# Designing a minibinder for SecB

The target is the protein-export protein SecB from *Erythrobacter litoralis*.

Target sequence: MADEGDVLTDLDMDPAAGGNGADNRPTAGFITQYIKDMSVENPNAPGVYQWQEQPQIDLQFNIGANAVNEEVTEVELKINVEAKTDQGALYIIELVYAGLVGIRNLGDDQAHMFVYAEAPRILFPFARRVIADATRDLGFQPLMLDPIDFNGLYMQRLQQKAAEEAQGEGGETPAGDA

Starting binder sequence: GRITMIEIMFKMKNKKGEEKYYDFELEFEEDDEGYKKFLEFLEELNYADYDEEGEIARKFLYDVLGEEEFEKIFQ

Predicted starting complex, target first:
Amino acid sequence: MADEGDVLTDLDMDPAAGGNGADNRPTAGFITQYIKDMSVENPNAPGVYQWQEQPQIDLQFNIGANAVNEEVTEVELKINVEAKTDQGALYIIELVYAGLVGIRNLGDDQAHMFVYAEAPRILFPFARRVIADATRDLGFQPLMLDPIDFNGLYMQRLQQKAAEEAQGEGGETPAGDA
Amino acid sequence: GRITMIEIMFKMKNKKGEEKYYDFELEFEEDDEGYKKFLEFLEELNYADYDEEGEIARKFLYDVLGEEEFEKIFQ
């Protein structure tokens, strides 16, 4: 009797699964990654390929998150790139690179750090490749984005918020000394 | 410790020189040497030149999967 093996393809965590010891463990990770949205403009082709001036690269990024359900969040890494000279733009790229993140049994602070620091850190090398491929296909040298310290930026933001709260607290009640 | 699950897709050349997409699901405990290797792999990708990423991925997968499993997948 021929037995076809089970093929398990699971893009989502199953919240209805019966509990056991494994269900209590803290878990975080990516279910899948994808280009959510991308625009690519080559506004001065074909004349742009005769330009001699080296472009300046303007880079902006932002991290977003969209709840899908109790355990799944879509994390977005938004990257906007403009390469320009005094003659005009070589290209403009707007990328939303996203991943579905499953989180189970993490505290709110740990989950927040995963979504806004760890997940972007994991997404970034793949988004970097999308940008490199796009710029190569536009007919230019591939743009290789420099690394971003997502954990450092997240910790800076926490420190900034703590300082803002302490400034308000200090105005009301000075710390007692023992 | 936390379990970290990662789905990774790589575009790599097979033995015939054809580029194909390979999907991998990896699971690490946070305190594990495997997760540390994964983080080092991400860092290595962030400094890679355009043509270096395939080899970096191939080496990482060889290290994580071992020779026998790697050879079965990477045909």

All structures here, and all judgments of whether a change strengthens, weakens or maintains binding, come from computation rather than measurement.

## Thr4Ile, Met5Ile, Glu7Leu and Glu53Lys

What happens when the binder's first strand becomes more hydrophobic and a helix charge is reversed? In the strand, Thr4 grazes target Ala28, Met5 rests on target Thr27, and Glu7's backbone bonds to target Gln33. The helix's Glu53 forms salt bridges with target Arg128 and Arg129.

This candidate is predicted to diminish binding sharply, so the starting design remains the baseline. No reliable bound arrangement emerges. Lysine may repel the arginines, though its effect is not isolated.

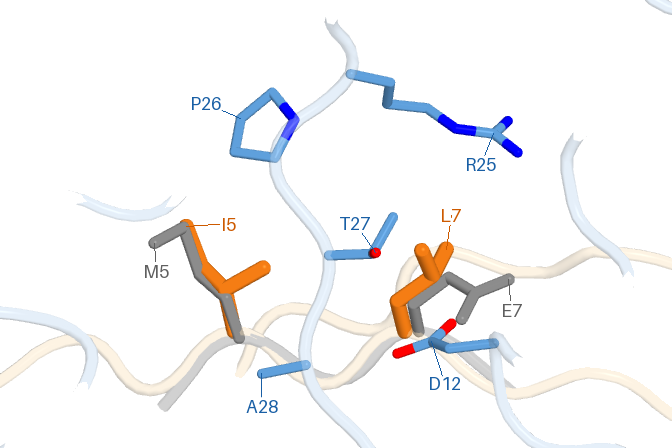
Glu7Leu and Met5Ile with target Asp12 and Arg25 to Ala28, the old binder overlaid on the new pose (old side chains gray, new orange, target blue). Here and below, any dashes link polar atoms that lie close in one sampled model; the text follows the consensus of the predictions, so the two can differ.

## Glu7Ile, Glu29Asp and Asp49Ser

How does reworking three acidic binder residues fare? Glu7 bonds through its backbone to target Gln33, Glu29 pairs with target Arg25, and Asp49 brushes target Met144.

The set is predicted to diminish binding and is dropped. Ile7 adds packing against target Ile31, but the shorter Asp29 loses its salt bridge, and binder Arg2 parts from target Glu118. Those losses may outweigh the packing.

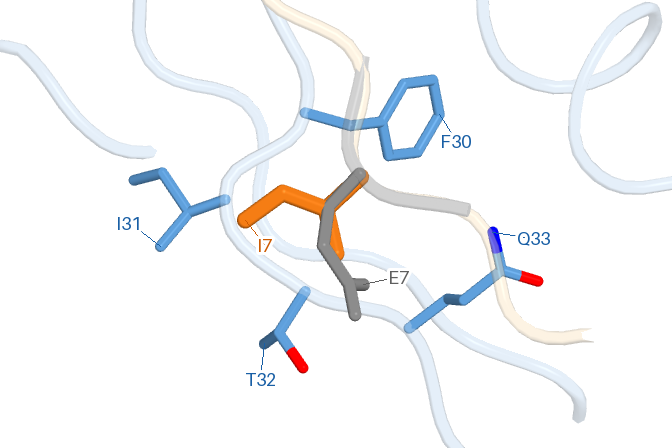
Glu7Ile with target Phe30 to Gln33.

## Arg2Lys, Glu7Leu, Glu53Lys and Arg58Glu

What if Glu7Leu and Glu53Lys come with two arginine replacements? Binder Arg2 lies against target Pro26, Thr27, Leu106 and Phe114 and pairs with Glu118, while binder Arg58 has no lasting target contact.

Predicted binding falls steeply, and the baseline stands. Again the binder cannot be placed with confidence. The changes shared with the first candidate are plausible causes, but remain entangled with the others.

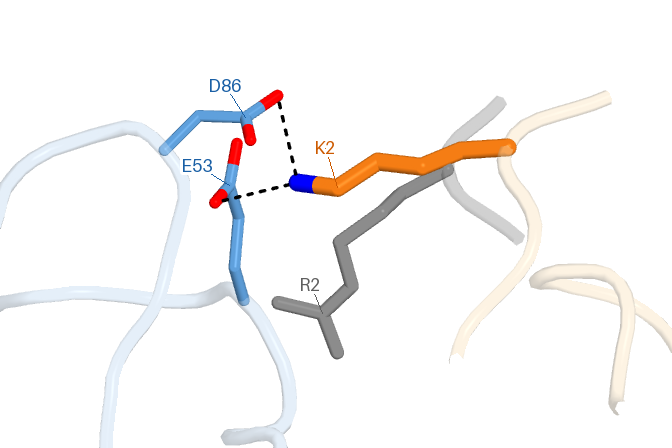
Arg2Lys with target Glu53 and Asp86, the old binder overlaid on the new pose.

## Ile3Val, Met5Gln, Ile6Asn and Glu43Asp

Does a more polar first strand suit SecB? Binder Ile3 and Met5 pair with the target backbone at Pro26, Ala28 and Phe30. Ile6 skims target Phe30 and Ile122, and Glu43, in the binder's first helix, makes no stable contact.

The changes are predicted to diminish binding greatly and are discarded. With no dependable pose, one can only suspect that asparagine, a poor strand former, unsettles the pairing.

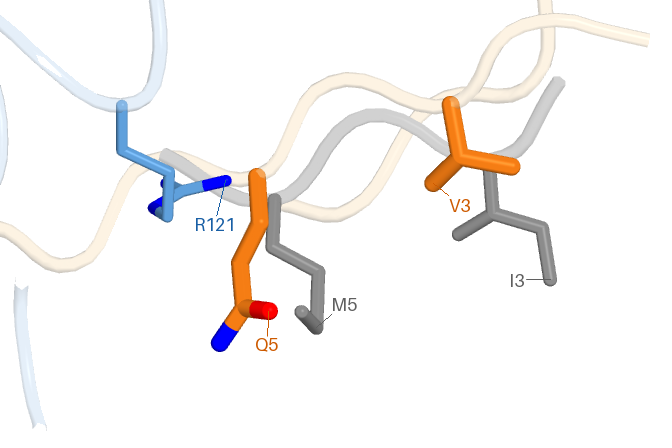
Met5Gln and Ile3Val with target Arg121, the old binder overlaid on the new pose.

## Thr4Ile, Glu7Ile, Phe24Val and Glu29Asp

How do Glu7Ile and Glu29Asp behave in different company? Here they join changes at Thr4, lightly touching target Ala28, and Phe24, a second-strand residue without steady target contact.

This combination is predicted to boost binding and becomes the baseline. Ile7 packs against target Ile31, Ile4 grazes target Ala28 and Phe114, and Asp29 keeps the bridge to target Arg25. Because the shared pair appeared in a weaker candidate, the strand-favoring Ile4 or Val24 may contribute.

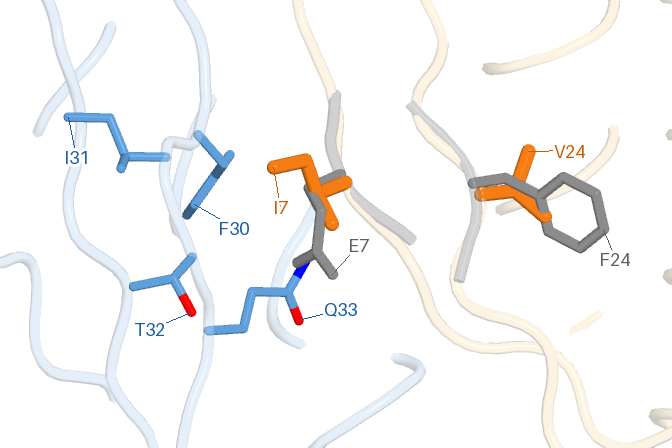
Glu7Ile and Phe24Val with target Phe30 to Gln33.

## Gly1Phe, Ile3Leu and Tyr50Gln

What follows from altering both the binder's tip and its second helix? Gly1 bonds to target Arg25, and Ile3 packs against target Arg25 and Thr27. Tyr50 covers target Ala132, Asp133, Arg136, Pro142 and Met144.

A large predicted loss of binding leaves the baseline in place. Leu3 and Gln50 keep their predecessors' partners, while Phe1 only brushes target Pro26 and binder Arg2 loses target Glu118. Glutamine may fill the helical patch less well than a broad ring.

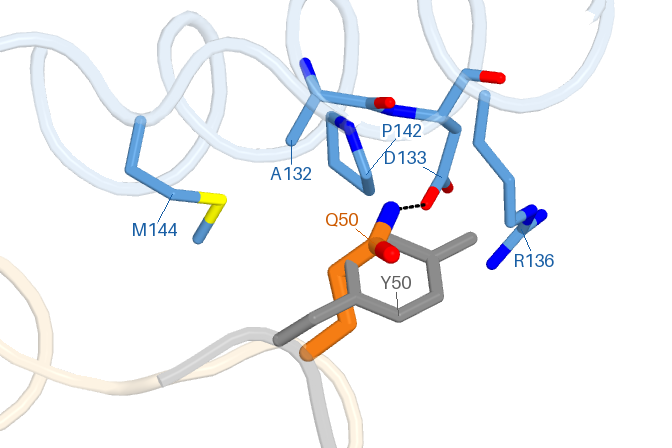
Tyr50Gln with target Ala132, Asp133, Arg136, Pro142 and Met144.

## Ile3Tyr, Ile7Ser and Met9Val

What about three changes within the first strand? Ile3 leans on target Arg25 and Thr27, Ile7 meets target Ile31, and Met9's backbone bonds to target Arg129.

They are predicted to boost binding slightly and are carried forward. Tyr3 loses target Thr27 and Val9 loses the arginine bond, but Ser7 pairs with target Phe30, backbone to backbone. The extended pairing may compensate.

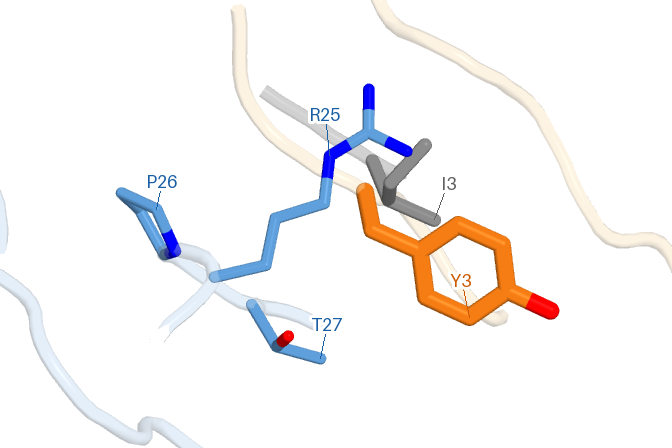
Ile3Tyr with target Arg25, Pro26 and Thr27.

## Val9Met, Phe10Leu, Asp49Ser and Glu69Lys

Do binder positions with little contact matter? Val9 just reaches target Phe126 and Asp49 just reaches target Met144, while Phe10 and Glu69 have no consistent partners.

Predicted binding edges up, making this the baseline. Leu10 now packs against target Phe126, whereas the other three gain no contacts. A better hydrophobic fit is a reasonable, unproven explanation.

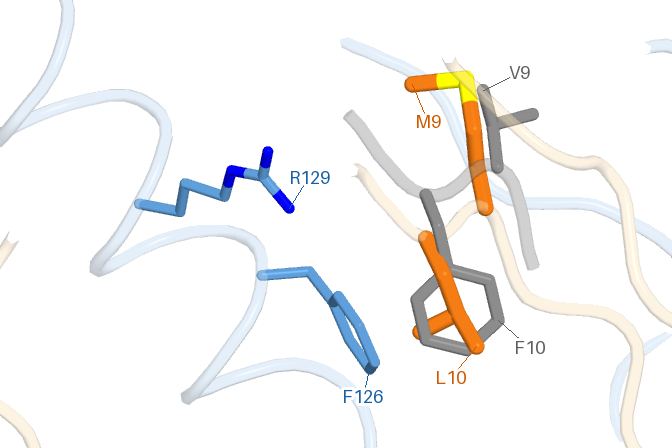
Val9Met and Phe10Leu with target Phe126 and Arg129.

## Leu10Trp, Lys20Ala, Glu25Tyr and Tyr47Trp

What does extra aromatic bulk do? Leu10 sits on target Phe126 and Tyr47 on target Pro147. Lys20 and Glu25, in the binder's second strand, lack steady contacts.

The candidate is predicted to diminish binding and is set aside. Tyr25 reaches target Pro15 and Ala20 grazes target Gly5 and Val7. The tryptophans find no new partners, so they may add size without improving fit.

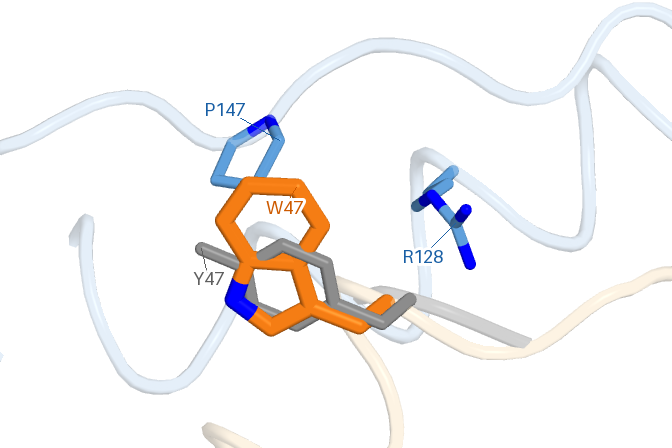
Tyr47Trp with target Arg128 and Pro147.

## Glu53Asp

Does length matter at binder Glu53, which bridges to target Arg128 and Arg129?

Shortening it is predicted to diminish binding slightly, so glutamate stays. Aspartate has the same charge but holds no steady contact, probably because it falls short of the arginines.

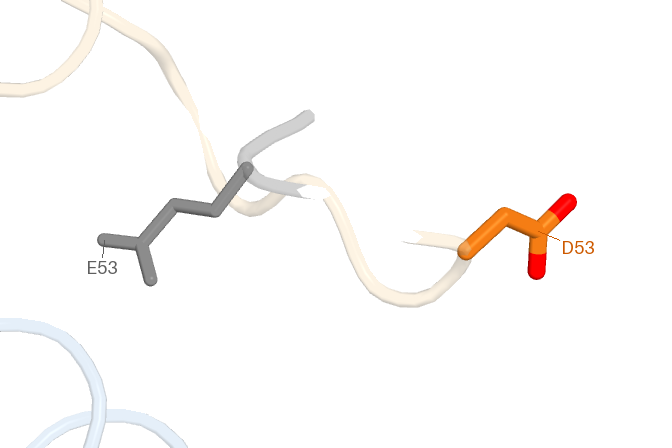
Glu53Asp, the old binder overlaid on the new pose, with no target residue near enough to draw.

## Lys11Trp, Val24Leu and Asn46Gln

What if a like-charge contact is removed while two other side chains grow? Binder Lys11 lies against target Arg129, and Val24 has no regular partner. Asn46 touches target Phe124 and Pro147 and bonds through its backbone to Arg128.

Binding is predicted to diminish, and the baseline holds. Gln46 adds a bond to target Ile148's backbone, while Trp11 and Leu24 touch the target's N-terminal segment. These contacts do not explain the decline.

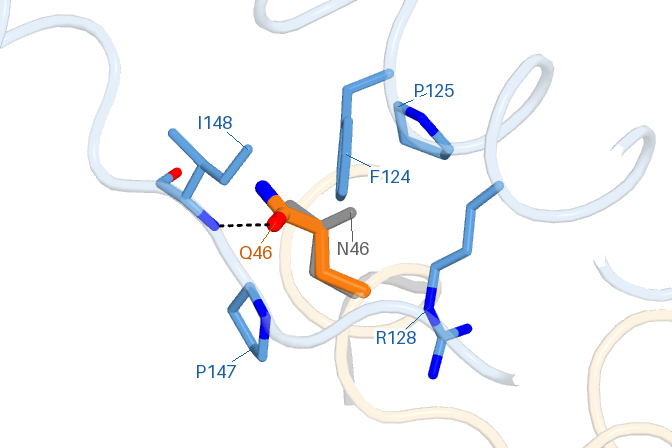
Asn46Gln with target Phe124, Pro125, Arg128, Pro147 and Ile148.

## Tyr3Ile

What does restoring isoleucine alone do? Binder Tyr3 rests on target Arg25 and pairs with the backbone of target Pro26 and Ala28.

The change is predicted to boost binding and joins the baseline. Ile3 keeps those contacts and regains target Thr27, while binder Ile6 settles against target Ile122. A compact, branched side chain seems to seat the strand better, suggesting that the earlier gain came despite tyrosine.

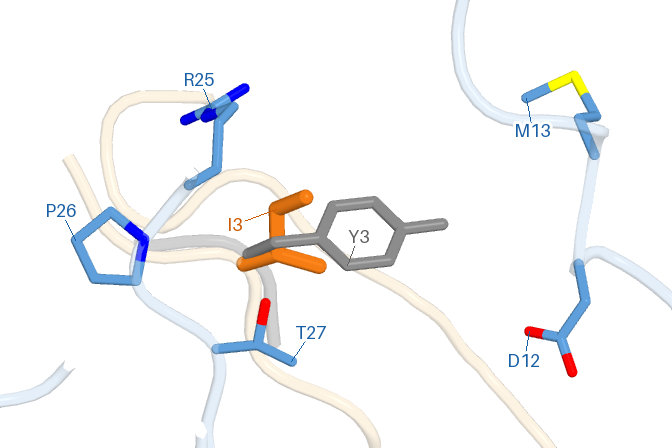
Tyr3Ile with target Asp12, Met13 and Arg25 to Thr27.

## Ile3Val, Ser7Leu, Tyr21Pro and Glu25Lys

How do changes across both binder strands play out? Ile3 touches target Arg25 and Thr27, and Ser7 engages target Phe30, Ile31 and Gln33. Tyr21 and Glu25 make only glancing contacts.

Together they are predicted to diminish binding, and none is kept. Val3 preserves its position's contacts, but Leu7 trades serine's hydrogen bonds for packing against target Thr32. Pro21 and Lys25 hold no target contact, and proline, lacking a backbone NH, may disturb the second strand.

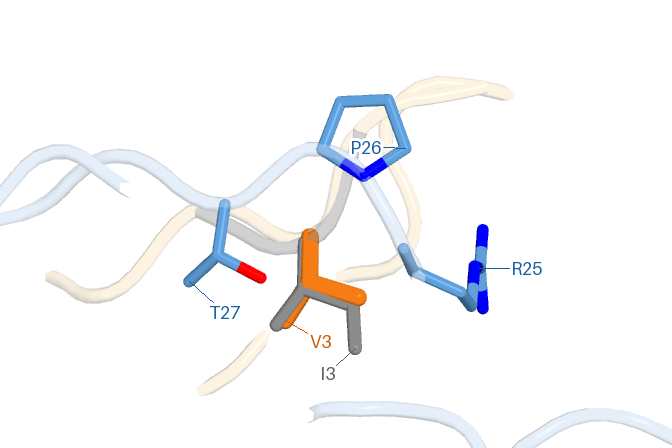
Ile3Val with target Arg25, Pro26 and Thr27.

## Ile3Trp

How does tryptophan compare with binder Ile3 against target Arg25 and Thr27?

It is predicted to diminish binding, so isoleucine remains. Trp3 retains the same partners, but binder Ile6 loses target Ile122 and Ser7's contacts rearrange. As with tyrosine, a large ring may shift the strand.

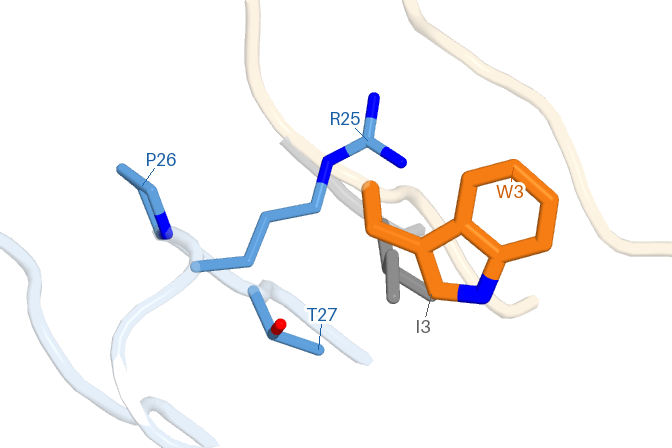
Ile3Trp with target Arg25, Pro26 and Thr27.

## Met9Leu, Tyr21Arg and Asp23Arg

What does positive charge do beside the target's acidic N-terminal segment? Binder Asp23 sits near target Asp6 and pairs with Thr9's backbone. Tyr21 brushes target Gly5 and Asp133, and Met9's backbone bonds to target Arg129.

Predicted binding is essentially unchanged, and the baseline is retained. Leu9 keeps the backbone bond, Arg21 bridges to target Asp6, and Arg23 adds bonds to target Asp10, Ile31 and Thr32. The segment may be too mobile for extra contacts to pay.

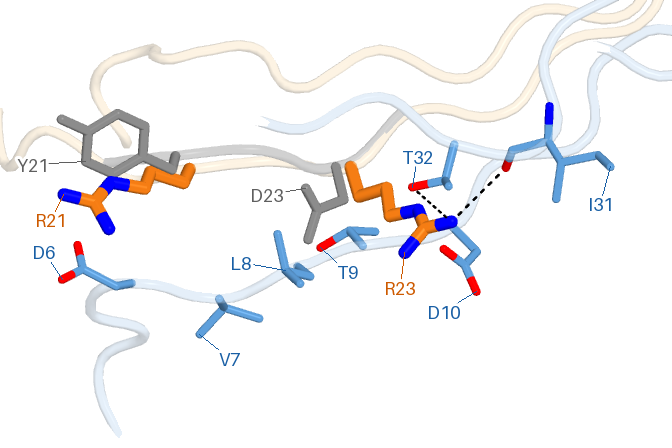
Asp23Arg and Tyr21Arg with target Asp6 to Asp10, Ile31 and Thr32.

## Ile3Tyr, Val24Leu, Glu27Asn and Tyr47Phe

What if tyrosine replaces Ile3, beside target Arg25 and Thr27, along with three other changes? Val24 now touches target Thr9, Glu27 lies near the like-charged target Asp12, and Tyr47 covers target Pro147.

This set is predicted to diminish binding severely and is dropped. Tyr3 and Asn27 both bond to target Asp12, and Phe47 keeps its proline contact. Packing between binder Ile6 and target Ile122 disappears again, so tyrosine probably accounts for part of the loss.

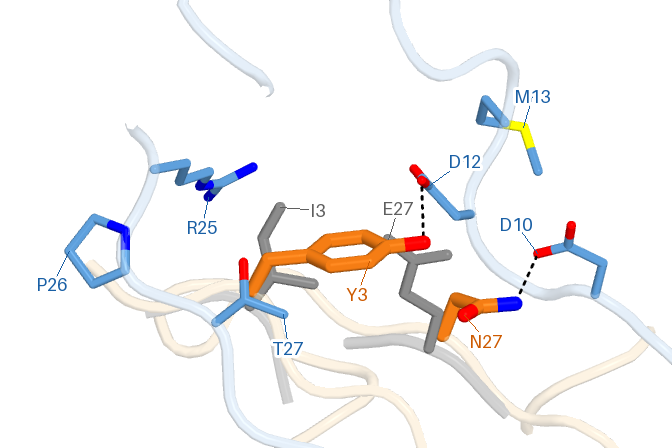
Ile3Tyr and Glu27Asn with target Asp10, Asp12, Met13 and Arg25 to Thr27.

## Met5Ser

How much does binder Met5's side chain contribute? It lies on target Thr27, while its backbone pairs with target Ala28 and Phe30.

Serine is predicted to leave binding about level, and the baseline keeps methionine. The packing vanishes but the backbone bonds survive, suggesting that they matter more here.

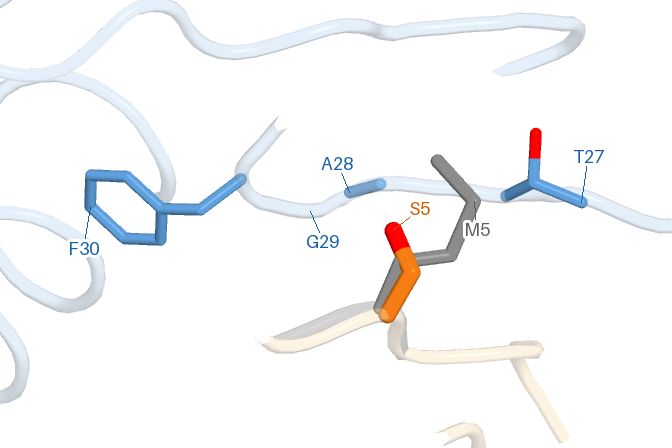
Met5Ser with target Thr27 to Phe30.

## What SecB wants from a binder

The best design is the baseline established by Tyr3Ile. It differs from the start by Thr4Ile, Glu7Ser, Phe10Leu, Phe24Val, Glu29Asp, Asp49Ser and Glu69Lys, and is predicted to bind far better, with a confidently modelled interface.

Final sequence: GRIIMISIMLKMKNKKGEEKYYDVELEFDEDDEGYKKFLEFLEELNYASYDEEGEIARKFLYDVLGEEKFEKIFQ

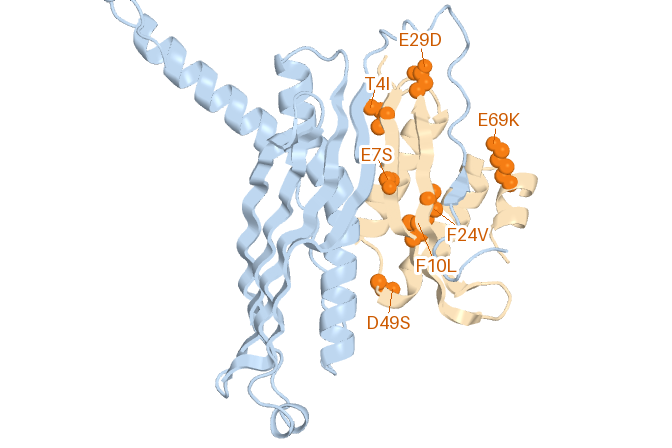
The final complex, with SecB pale blue, the binder pale orange and side chains that differ from the start as orange spheres.

The predictions favor a binder strand that pairs with the target backbone from Pro26 to Phe30. The clearest preference is isoleucine at position 3, which beats tyrosine and tryptophan in single changes. Position 5 accepts methionine or serine. Ser7 by target Phe30 and Leu10 on target Phe126 have support only from grouped changes, and hydrophobic Ile6 and Ile8 meet target Ile122 and Phe126.

In the modelled binder helices, Phe38, Leu42 and Leu45 cover the target's hydrophobic Ile122, Pro125 and Phe126. Asn46 and Tyr47 meet target Pro147, and aromatic Tyr50 spans the patch around target Arg136 and Met144. Glutamate is mildly preferred to aspartate at position 53, facing target Arg128, while Arg2 and Asp29 complement target Glu118 and Arg25.

Beyond large rings at position 3, the predictions more tentatively discourage asparagine at 6, proline at 21, glutamine at 50 and lysine at 53, each seen only alongside other changes. Extra contacts with the target's N-terminal segment bring no dependable predicted gain.